Side-chain swaps in a minibinder against a CENP-V/GFA domain protein

Target, a CENP-V/GFA domain-containing protein from Aspergillaceae: MPTLTGSCLCRSIEYRLRLASIDDARASLCHCRNCKKAFGTNYGLTAKVPKDTFNLTKGLPKEHVADNGSGAVIHREFCQNCGSFILEYGDAAKEHFRYICVGSLDDPEALLPKGEFFCKSRANWLPEIPSMFSMLISWGGGGFRNL

Starting binder, 94 residues: GIGMEIFQKFVKKMIPLLKKAAKEAKKNGGKIDEELFKKFAKELKKLVRDALKELKKERPNGIPEEEFKMIEDILFFMMDMAAEFMKDMINEFQ

Structure prediction before any mutation:
Amino acid sequence: MPTLTGSCLCRSIEYRLRLASIDDARASLCHCRNCKKAFGTNYGLTAKVPKDTFNLTKGLPKEHVADNGSGAVIHREFCQNCGSFILEYGDAAKEHFRYICVGSLDDPEALLPKGEFFCKSRANWLPEIPSMFSMLISWGGGGFRNL
Amino acid sequence: GIGMEIFQKFVKKMIPLLKKAAKEAKKNGGKIDEELFKKFAKELKKLVRDALKELKKERPNGIPEEEFKMIEDILFFMMDMAAEFMKDMINEFQ
């Protein structure tokens, strides 16, 4: 059973992912504006994991709840001491999954991205990531790419 | 495969919904009323939820695991990011 560990920058928060399979950790990029602001970089990078696989081993993150007025409520959890972004989830994921910030993993290369969202908003200076997967799904120019 | 058929059926229902939202925005000078936007987002969430239910129901009937997980990833993303997705697509259909 693969086990991954992670922390915030200051290590006041530490966690463990205990996965039935490495393939259950679904990493993806997101180029939407909210992800760029939340991550403080030109894209978001999270791994979707089953809720029960994520366990805190030290500390408690603080939470910011974003209701953008259109019915989307996103919970973002971060370290109150150093500011590191740890995870997020919306109402649909709340009982099923957590989106773990890949940069908080102790091994930053443990999870290869499986997909890419809001591809039309990819920063112009970013090269297109070579696909390692078999399917491209697109809708309306803003779509999803397999990686 | 069965998974992609479920996803394509969802897309066929989603496109008219998004076109309707874009049409309403155009009628109001490019501005969509907040209450009307919430209505379209709620309808989109229902379509996504129905697709997820069908995907899960058909999983034992031979959907390859990677195909299932990839479609599930997309549908959960759309469910939670409905507002951002709606704004992006309304601009595309104007």

The target site combines an aromatic patch (Phe117, Phe118, Trp139, Phe144), charged residues (Asp24, Arg26, Lys48, Lys120), a surface formed by Ala92, Ala93 and Phe97, and a loop around Asn68 and Ser70. The starting binder meets it mainly through helices 3 and 4. All structures and effects described here are computed, and none is measured experimentally. Each candidate is built on and compared with the template, the best design so far. Swapped residues always belong to the binder.

Candidate 1 changes isoleucine 74 to methionine and glutamate 84 to valine. Ile74 grazes target Phe117 and Phe144, while Glu84 hydrogen bonds to target Asn34 and rests on Phe118. Predicted affinity falls. Met74 packs against target Phe117 and Val84 against Cys32, Asn68 and Phe118, but valine cannot keep the hydrogen bond, and salt bridges to Asp24 and Lys48 disappear. The added packing apparently does not repay these polar losses.

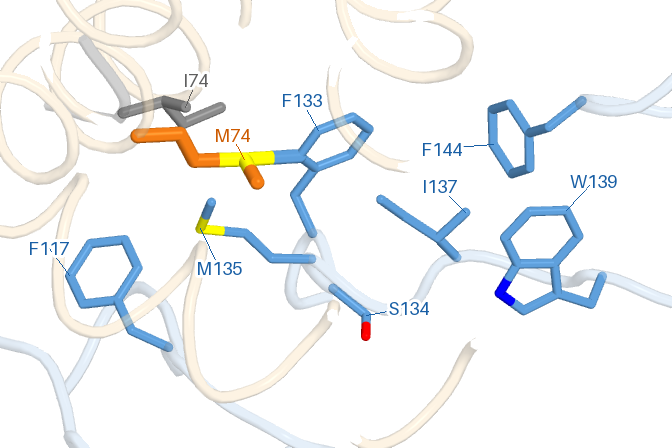
Isoleucine 74 to methionine near target Phe117 and Phe144, with the old side chain gray, the new one orange and target residues blue. Dashes in these pictures mark polar contacts in a single prediction; the description keeps to bonds found in a majority of the models.

Candidate 2 swaps lysine 38 to phenylalanine and glutamate 66 to glutamine. Lys38 only brushes target Gly69, whereas Glu66 forms a salt bridge with target Arg26. The predicted effect is strongly negative, and no reliable binding mode emerges. Neutralizing the partner of Arg26 is a plausible cause, though the new ring could also contribute.

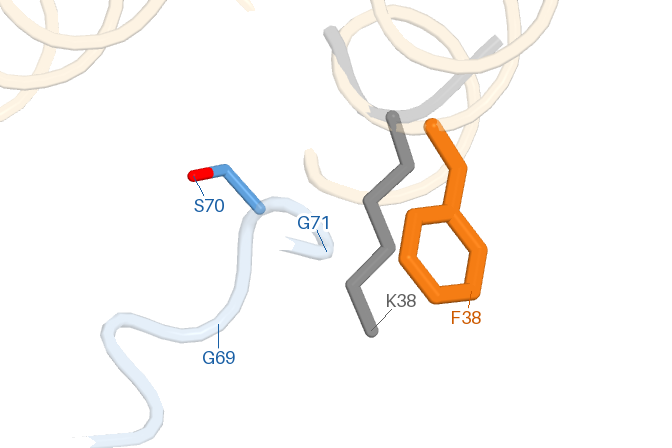
Lysine 38 to phenylalanine, overlaid on the template's pose beside target Gly69, Ser70 and Gly71.

In candidate 3, the swaps are methionine 14 to tryptophan and phenylalanine 76 to valine. Met14 has no steady partner, and Phe76 lies against target Ala92, Ala93, His96 and Phe97. The design underperforms in silico. Trp14 reaches target Trp139 and Phe144, but Val76 loses His96 and probably fills its place less completely than a ring.

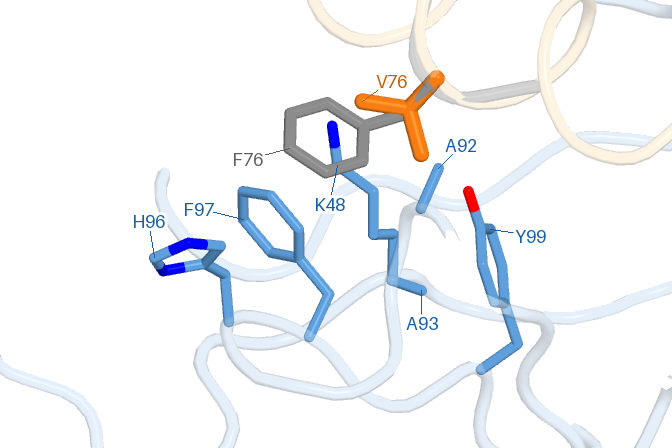
Phenylalanine 76 to valine among target Ala92, Ala93, His96 and Phe97.

Candidate 4 takes glutamate 72 to arginine and glutamate 84 to methionine. Glu72 pairs with target Lys48 and touches Phe97, and Glu84 hydrogen bonds to target Asn34. This is expected to be a much weaker binder, and its placement is uncertain. Arginine would bring positive charge toward Lys48, while methionine would forfeit the hydrogen bond.

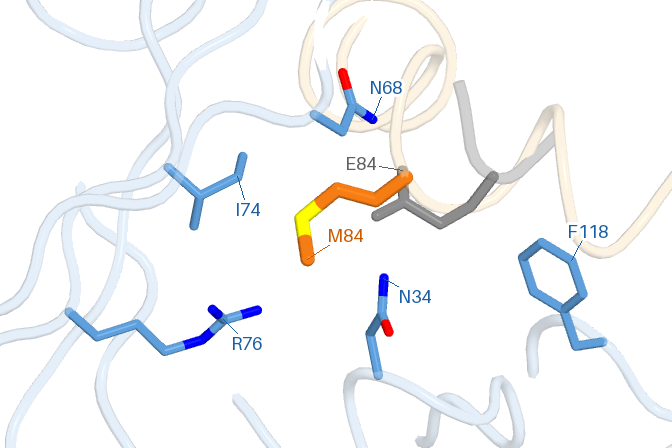
Glutamate 84 to methionine near target Asn34, Asn68 and Phe118.

Candidate 5 shortens glutamate 72 to aspartate and changes alanine 83 to serine, affecting the bridge to target Lys48 and packing on target Asn68 and Ser70, respectively. Predicted affinity is essentially unchanged, so the template stays. Both new residues make only faint contact, and the binder shifts, bringing its helix 1 onto target Met135 and Trp139. Those gains may offset the lost bridge.

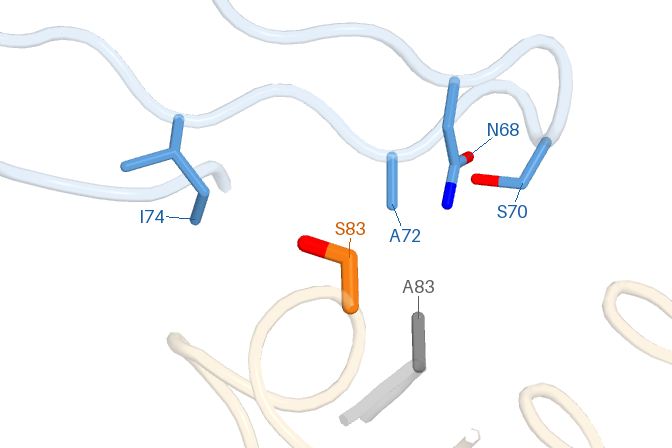
Alanine 83 to serine beside target Asn68, Ser70 and Ala72.

Candidate 6 combines glutamate 66 to arginine with alanine 83 to valine. The old residues contact target Arg26 and the Asn68 loop, respectively. It ranks far worse, with no dependable model of the complex. Arg66 would turn attraction to target Arg26 into repulsion, and branched valine might crowd the loop.

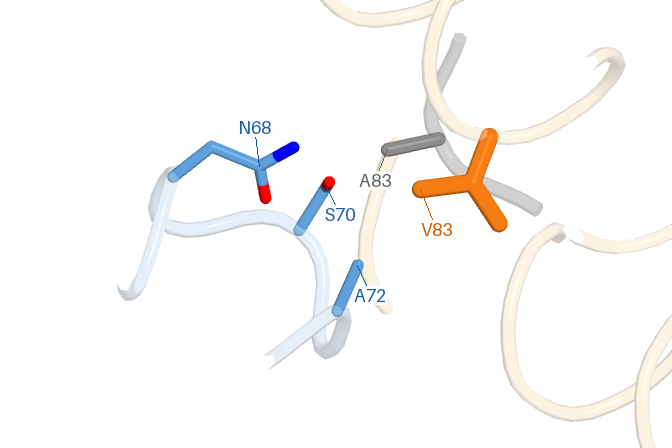
Alanine 83 to valine, superimposed on the template's pose near target Asn68, Ser70 and Ala72.

Candidate 7 carries phenylalanine 77 to aspartate and methionine 89 to tyrosine. Phe77 packs against target Cys30, Phe117 and Phe118, and Met89 against target Trp139. Predicted affinity falls sharply. In a shifted pose, Asp77 bonds with target Arg26, Lys48 and Tyr99, and Tyr89 with the backbone of Leu147. Binder Glu66 and Glu72 lose their salt bridges, suggesting that the new acid competes for their partners while abandoning the aromatic patch.

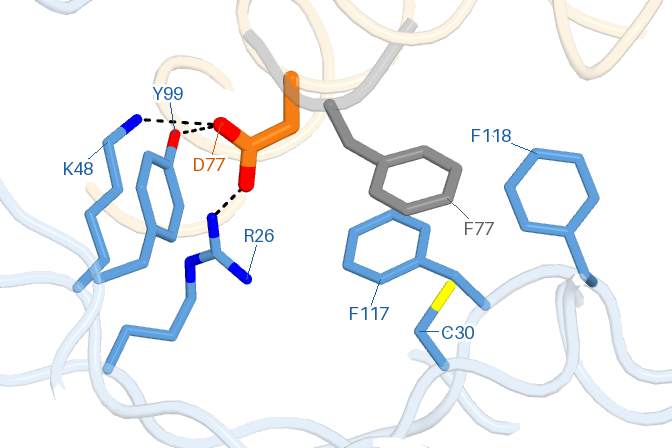
Phenylalanine 77 to aspartate, with target Arg26, Lys48, Tyr99, Phe117 and Phe118.

Candidate 8 changes phenylalanine 76 to arginine and glutamate 92 to proline. Phe76 covers the target's Ala92 and Phe97 surface, and Glu92 bridges to target Lys120. The design underperforms badly in silico and yields no trustworthy pose. Arginine would put charge on a largely nonpolar surface, and proline would remove a salt bridge and could distort the end of helix 4.

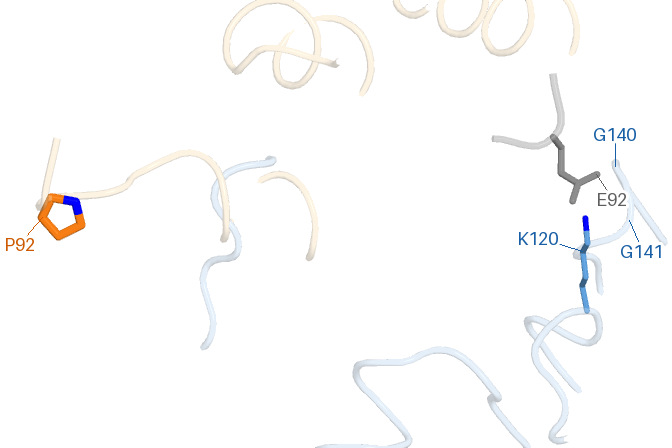
Glutamate 92 to proline, laid onto the template's pose near target Lys120 and Gly140.

For candidate 9, the swaps are glutamate 72 to tryptophan and phenylalanine 85 to methionine. Glu72 is the partner of target Lys48, while Phe85 just reaches target Phe118. The predicted effect is negative and large. Met85 packs on target Phe118, but Trp72 hardly meets Lys48, and the binder shifts so that its Lys69 leaves target Asp24 and lies close to the like charge of Arg26. Since Asp72 loses the Lys48 bridge without penalty, tryptophan's bulk or lack of charge may matter more than that bond.

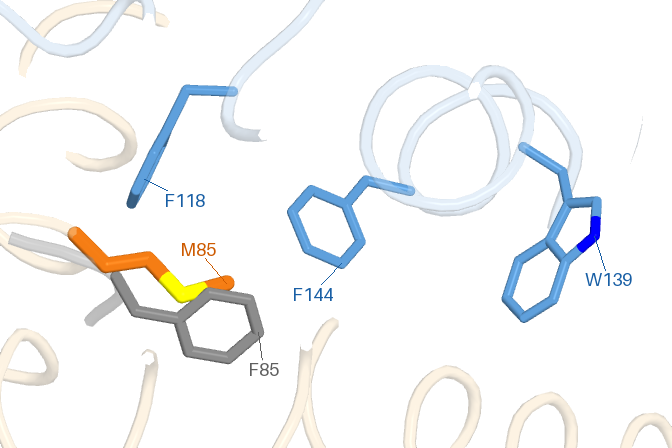
Phenylalanine 85 to methionine near target Phe118, Trp139 and Phe144.

Candidate 10 swaps lysine 38 to methionine, where it skims target Gly69, and phenylalanine 76 to tyrosine, on the target's Ala92 and Phe97 surface. It ranks level with the template and is not kept. Met38 touches target Ser70, and Tyr76 retains all the partners of phenylalanine, suggesting room for a hydroxyl. New packing on target Phe144 may balance the loss of binder Glu72's salt bridge.

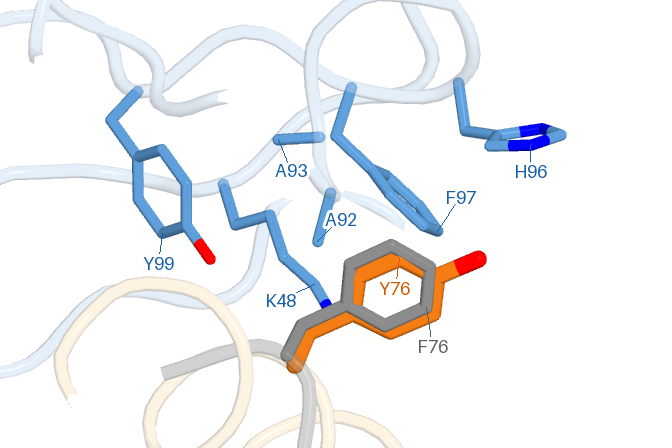
Phenylalanine 76 to tyrosine among target Ala92, Ala93, His96 and Phe97.

Candidate 11 changes aspartate 80 to leucine and aspartate 88 to threonine. Asp80 hydrogen bonds to the target backbone from Gly90 to Ala93, and Asp88 rests on target Phe118. A far weaker binder is expected, with no well-defined pose. Leucine's side chain cannot accept hydrogen bonds, which is the likelier explanation, although the swaps are not separated.

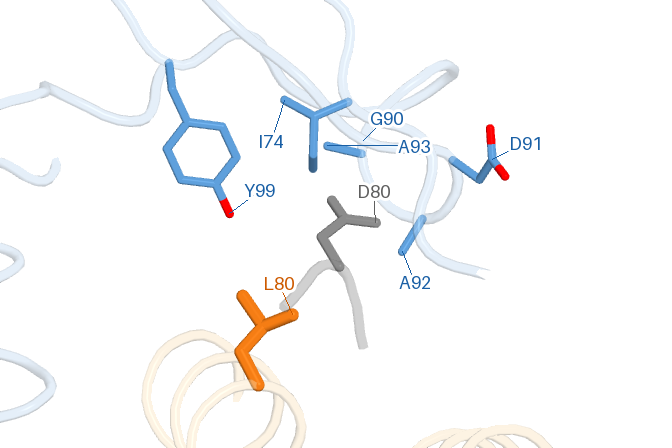
Aspartate 80 to leucine, overlaid on the template's pose beside target Gly90, Asp91, Ala92 and Ala93.

Candidate 12 takes methionine 78 to phenylalanine and alanine 82 to aspartate. Neither old residue contacts the target consistently. Predicted affinity rises, and this design becomes the template. Phe78 packs on target Phe144, and Asp82 on Cys32 and Asn68. The neighboring contacts reorganize: binder Met81 forms backbone hydrogen bonds to target Asn68 and Ser70, and binder Glu84 bonds to the Arg33 backbone, while binder Phe77 gives up target Cys30 and Phe118. Added aromatic packing and a better-seated loop could both contribute.

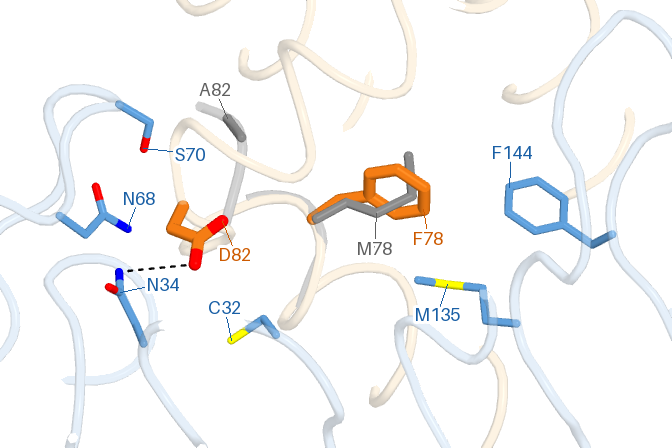
Methionine 78 to phenylalanine and alanine 82 to aspartate, with the old binder laid onto the new pose near target Cys32, Asn68 and Phe144.

Candidate 13 enlarges phenylalanine 77 to tryptophan and alanine 83 to threonine. Phe77 now rests on target Phe117, and Ala83 touches target Gly69 and shares a backbone hydrogen bond with Asn68. The predicted effect is neutral, and neither swap is retained. Trp77 spreads over target Cys30, Phe117, Phe118 and Met135, but Thr83 keeps only the Gly69 contact. A looser fit to the loop may cancel the extra packing.

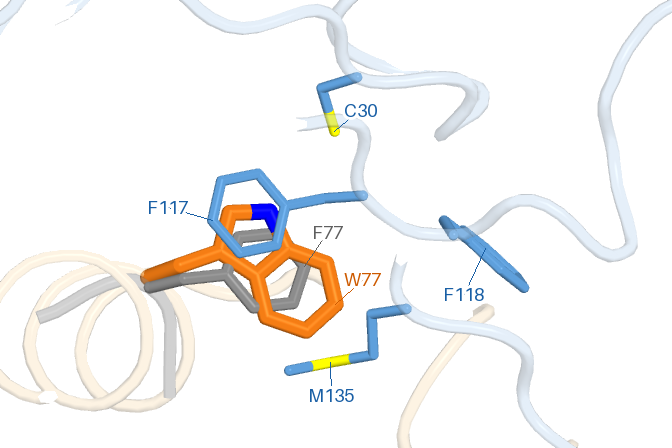
Phenylalanine 77 to tryptophan among target Cys30, Phe117, Phe118 and Met135.

Candidate 14 pairs phenylalanine 76 to tyrosine with phenylalanine 77 to lysine. The first ring contacts target Ala92, His96 and Phe97, and the second target Phe117. The design outperforms the template in silico and replaces it. Tyr76 packs on target Ala92, Ala93 and Phe97, and Lys77 on Phe117 and Phe118, while binder Ile74 and Met81 gain packing. Lysine's long aliphatic stem may suit these rings better than a short aspartate does. Tyr76 brought no net gain in candidate 10, but the different context prevents crediting lysine alone.

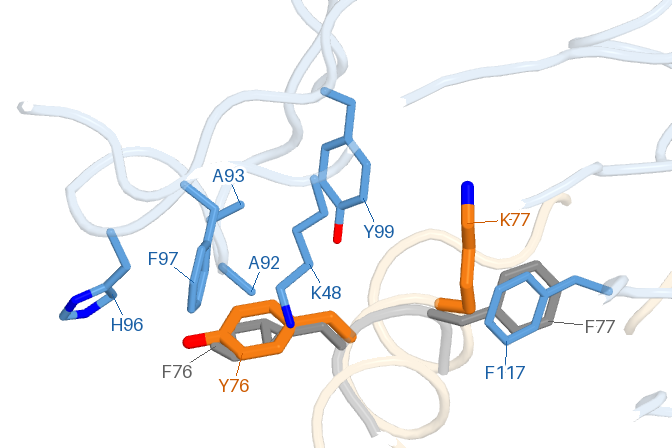
Phenylalanine 76 to tyrosine and phenylalanine 77 to lysine, near target Ala92, Phe97 and Phe117.

Candidate 15 changes aspartate 73 to phenylalanine and phenylalanine 85 to lysine. Asp73 bridges both target Arg26 and Lys48, and Phe85 now packs on target Phe118, Lys120 and Ile137. Predicted affinity falls steeply, and the binder cannot be placed with confidence. Either swap could suffice, since one removes a double salt bridge and the other trades ring packing for a positive charge near target Lys120.

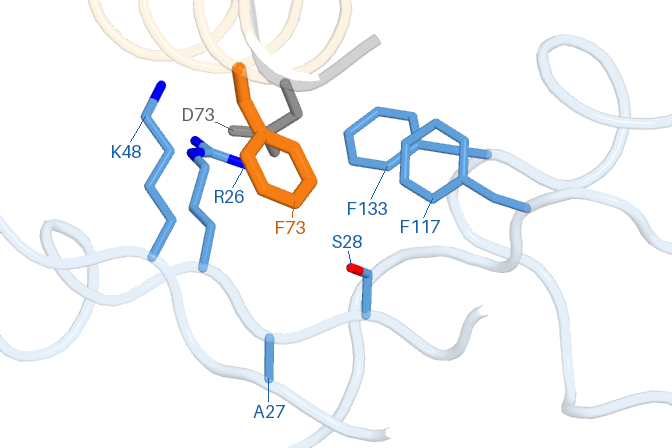
Aspartate 73 to phenylalanine near target Arg26, Ser28 and Lys48.

Candidate 16 swaps lysine 45 to arginine and isoleucine 74 to alanine. Lys45 hydrogen bonds to the backbone of target Ser70, and Ile74 packs on target Phe117 and Leu147. The ranking hardly moves, so the template stands. Arg45 adds a hydrogen bond to target Ser70 and touches Ala72, whereas Ala74 scarcely reaches Phe117. A polar gain may be offsetting a nonpolar loss.

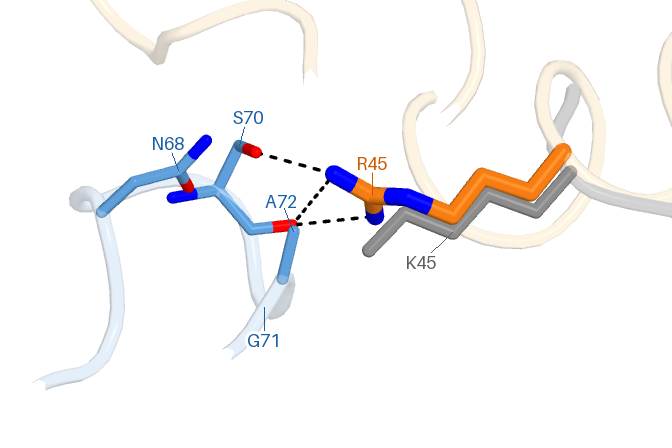
Lysine 45 to arginine beside target Asn68, Ser70 and Ala72.

Candidate 17 changes glutamate 66 to lysine and methionine 70 to tryptophan. Glu66 pairs with target Arg26 and touches Met132, while Met70 lies on target Phe133. It ranks worse. Trp70 finds no partner beyond target Phe133, and Lys66 retains only marginal contact with Arg26. The lost salt bridge is the probable cause, consistent with the glutamine and arginine variants.

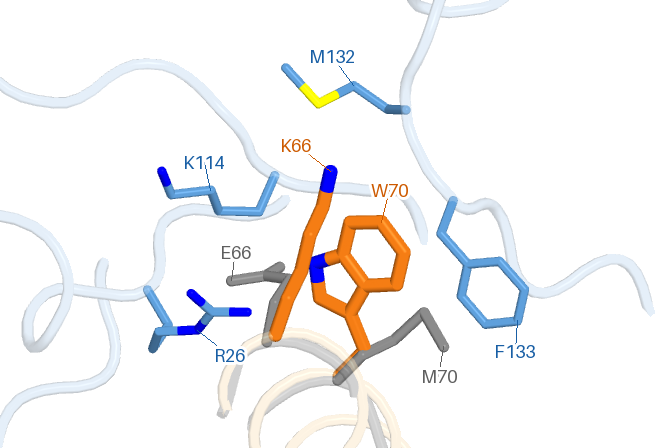
Glutamate 66 to lysine and methionine 70 to tryptophan, near target Arg26, Met132 and Phe133.

The best design is candidate 14, which carries Tyr76, Lys77, Phe78 and Asp82. It ranks better than the start, and its interface is modelled with confidence.

Final sequence: GIGMEIFQKFVKKMIPLLKKAAKEAKKNGGKIDEELFKKFAKELKKLVRDALKELKKERPNGIPEEEFKMIEDILYKFMDMDAEFMKDMINEFQ

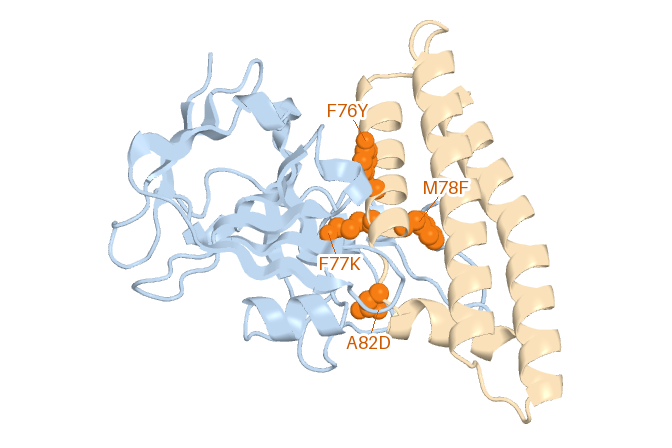
The final complex, with the target pale blue, the binder pale orange and side chains that differ from the start as orange spheres.

Because every candidate contains two swaps, single-position preferences remain inferences. The predictions favor acidic binder residues facing target Arg26 and Lys48: glutamate at 66, aspartate at 73 and either acid at 72. They favor an aromatic ring at 76, against target Ala92 and Phe97, and a side chain able to pack on target Phe117 at 77, whether lysine or an aromatic. Phenylalanines at 78 and 85, together with the nonpolar face of helix 1, cover the target surface around Phe118, Ile137, Trp139 and Phe144. Aspartate at 80 and 82 and alanine, serine or threonine at 83 suit the turn that meets the target's Asn68 loop, while binder Glu84 and Glu92 pair with target Arg33 and Lys120. The predictions disfavor positive charge at 66, 72 or 76, an acid at 77, proline at 92, and replacing the interface acids with nonpolar residues, even when new packing appears.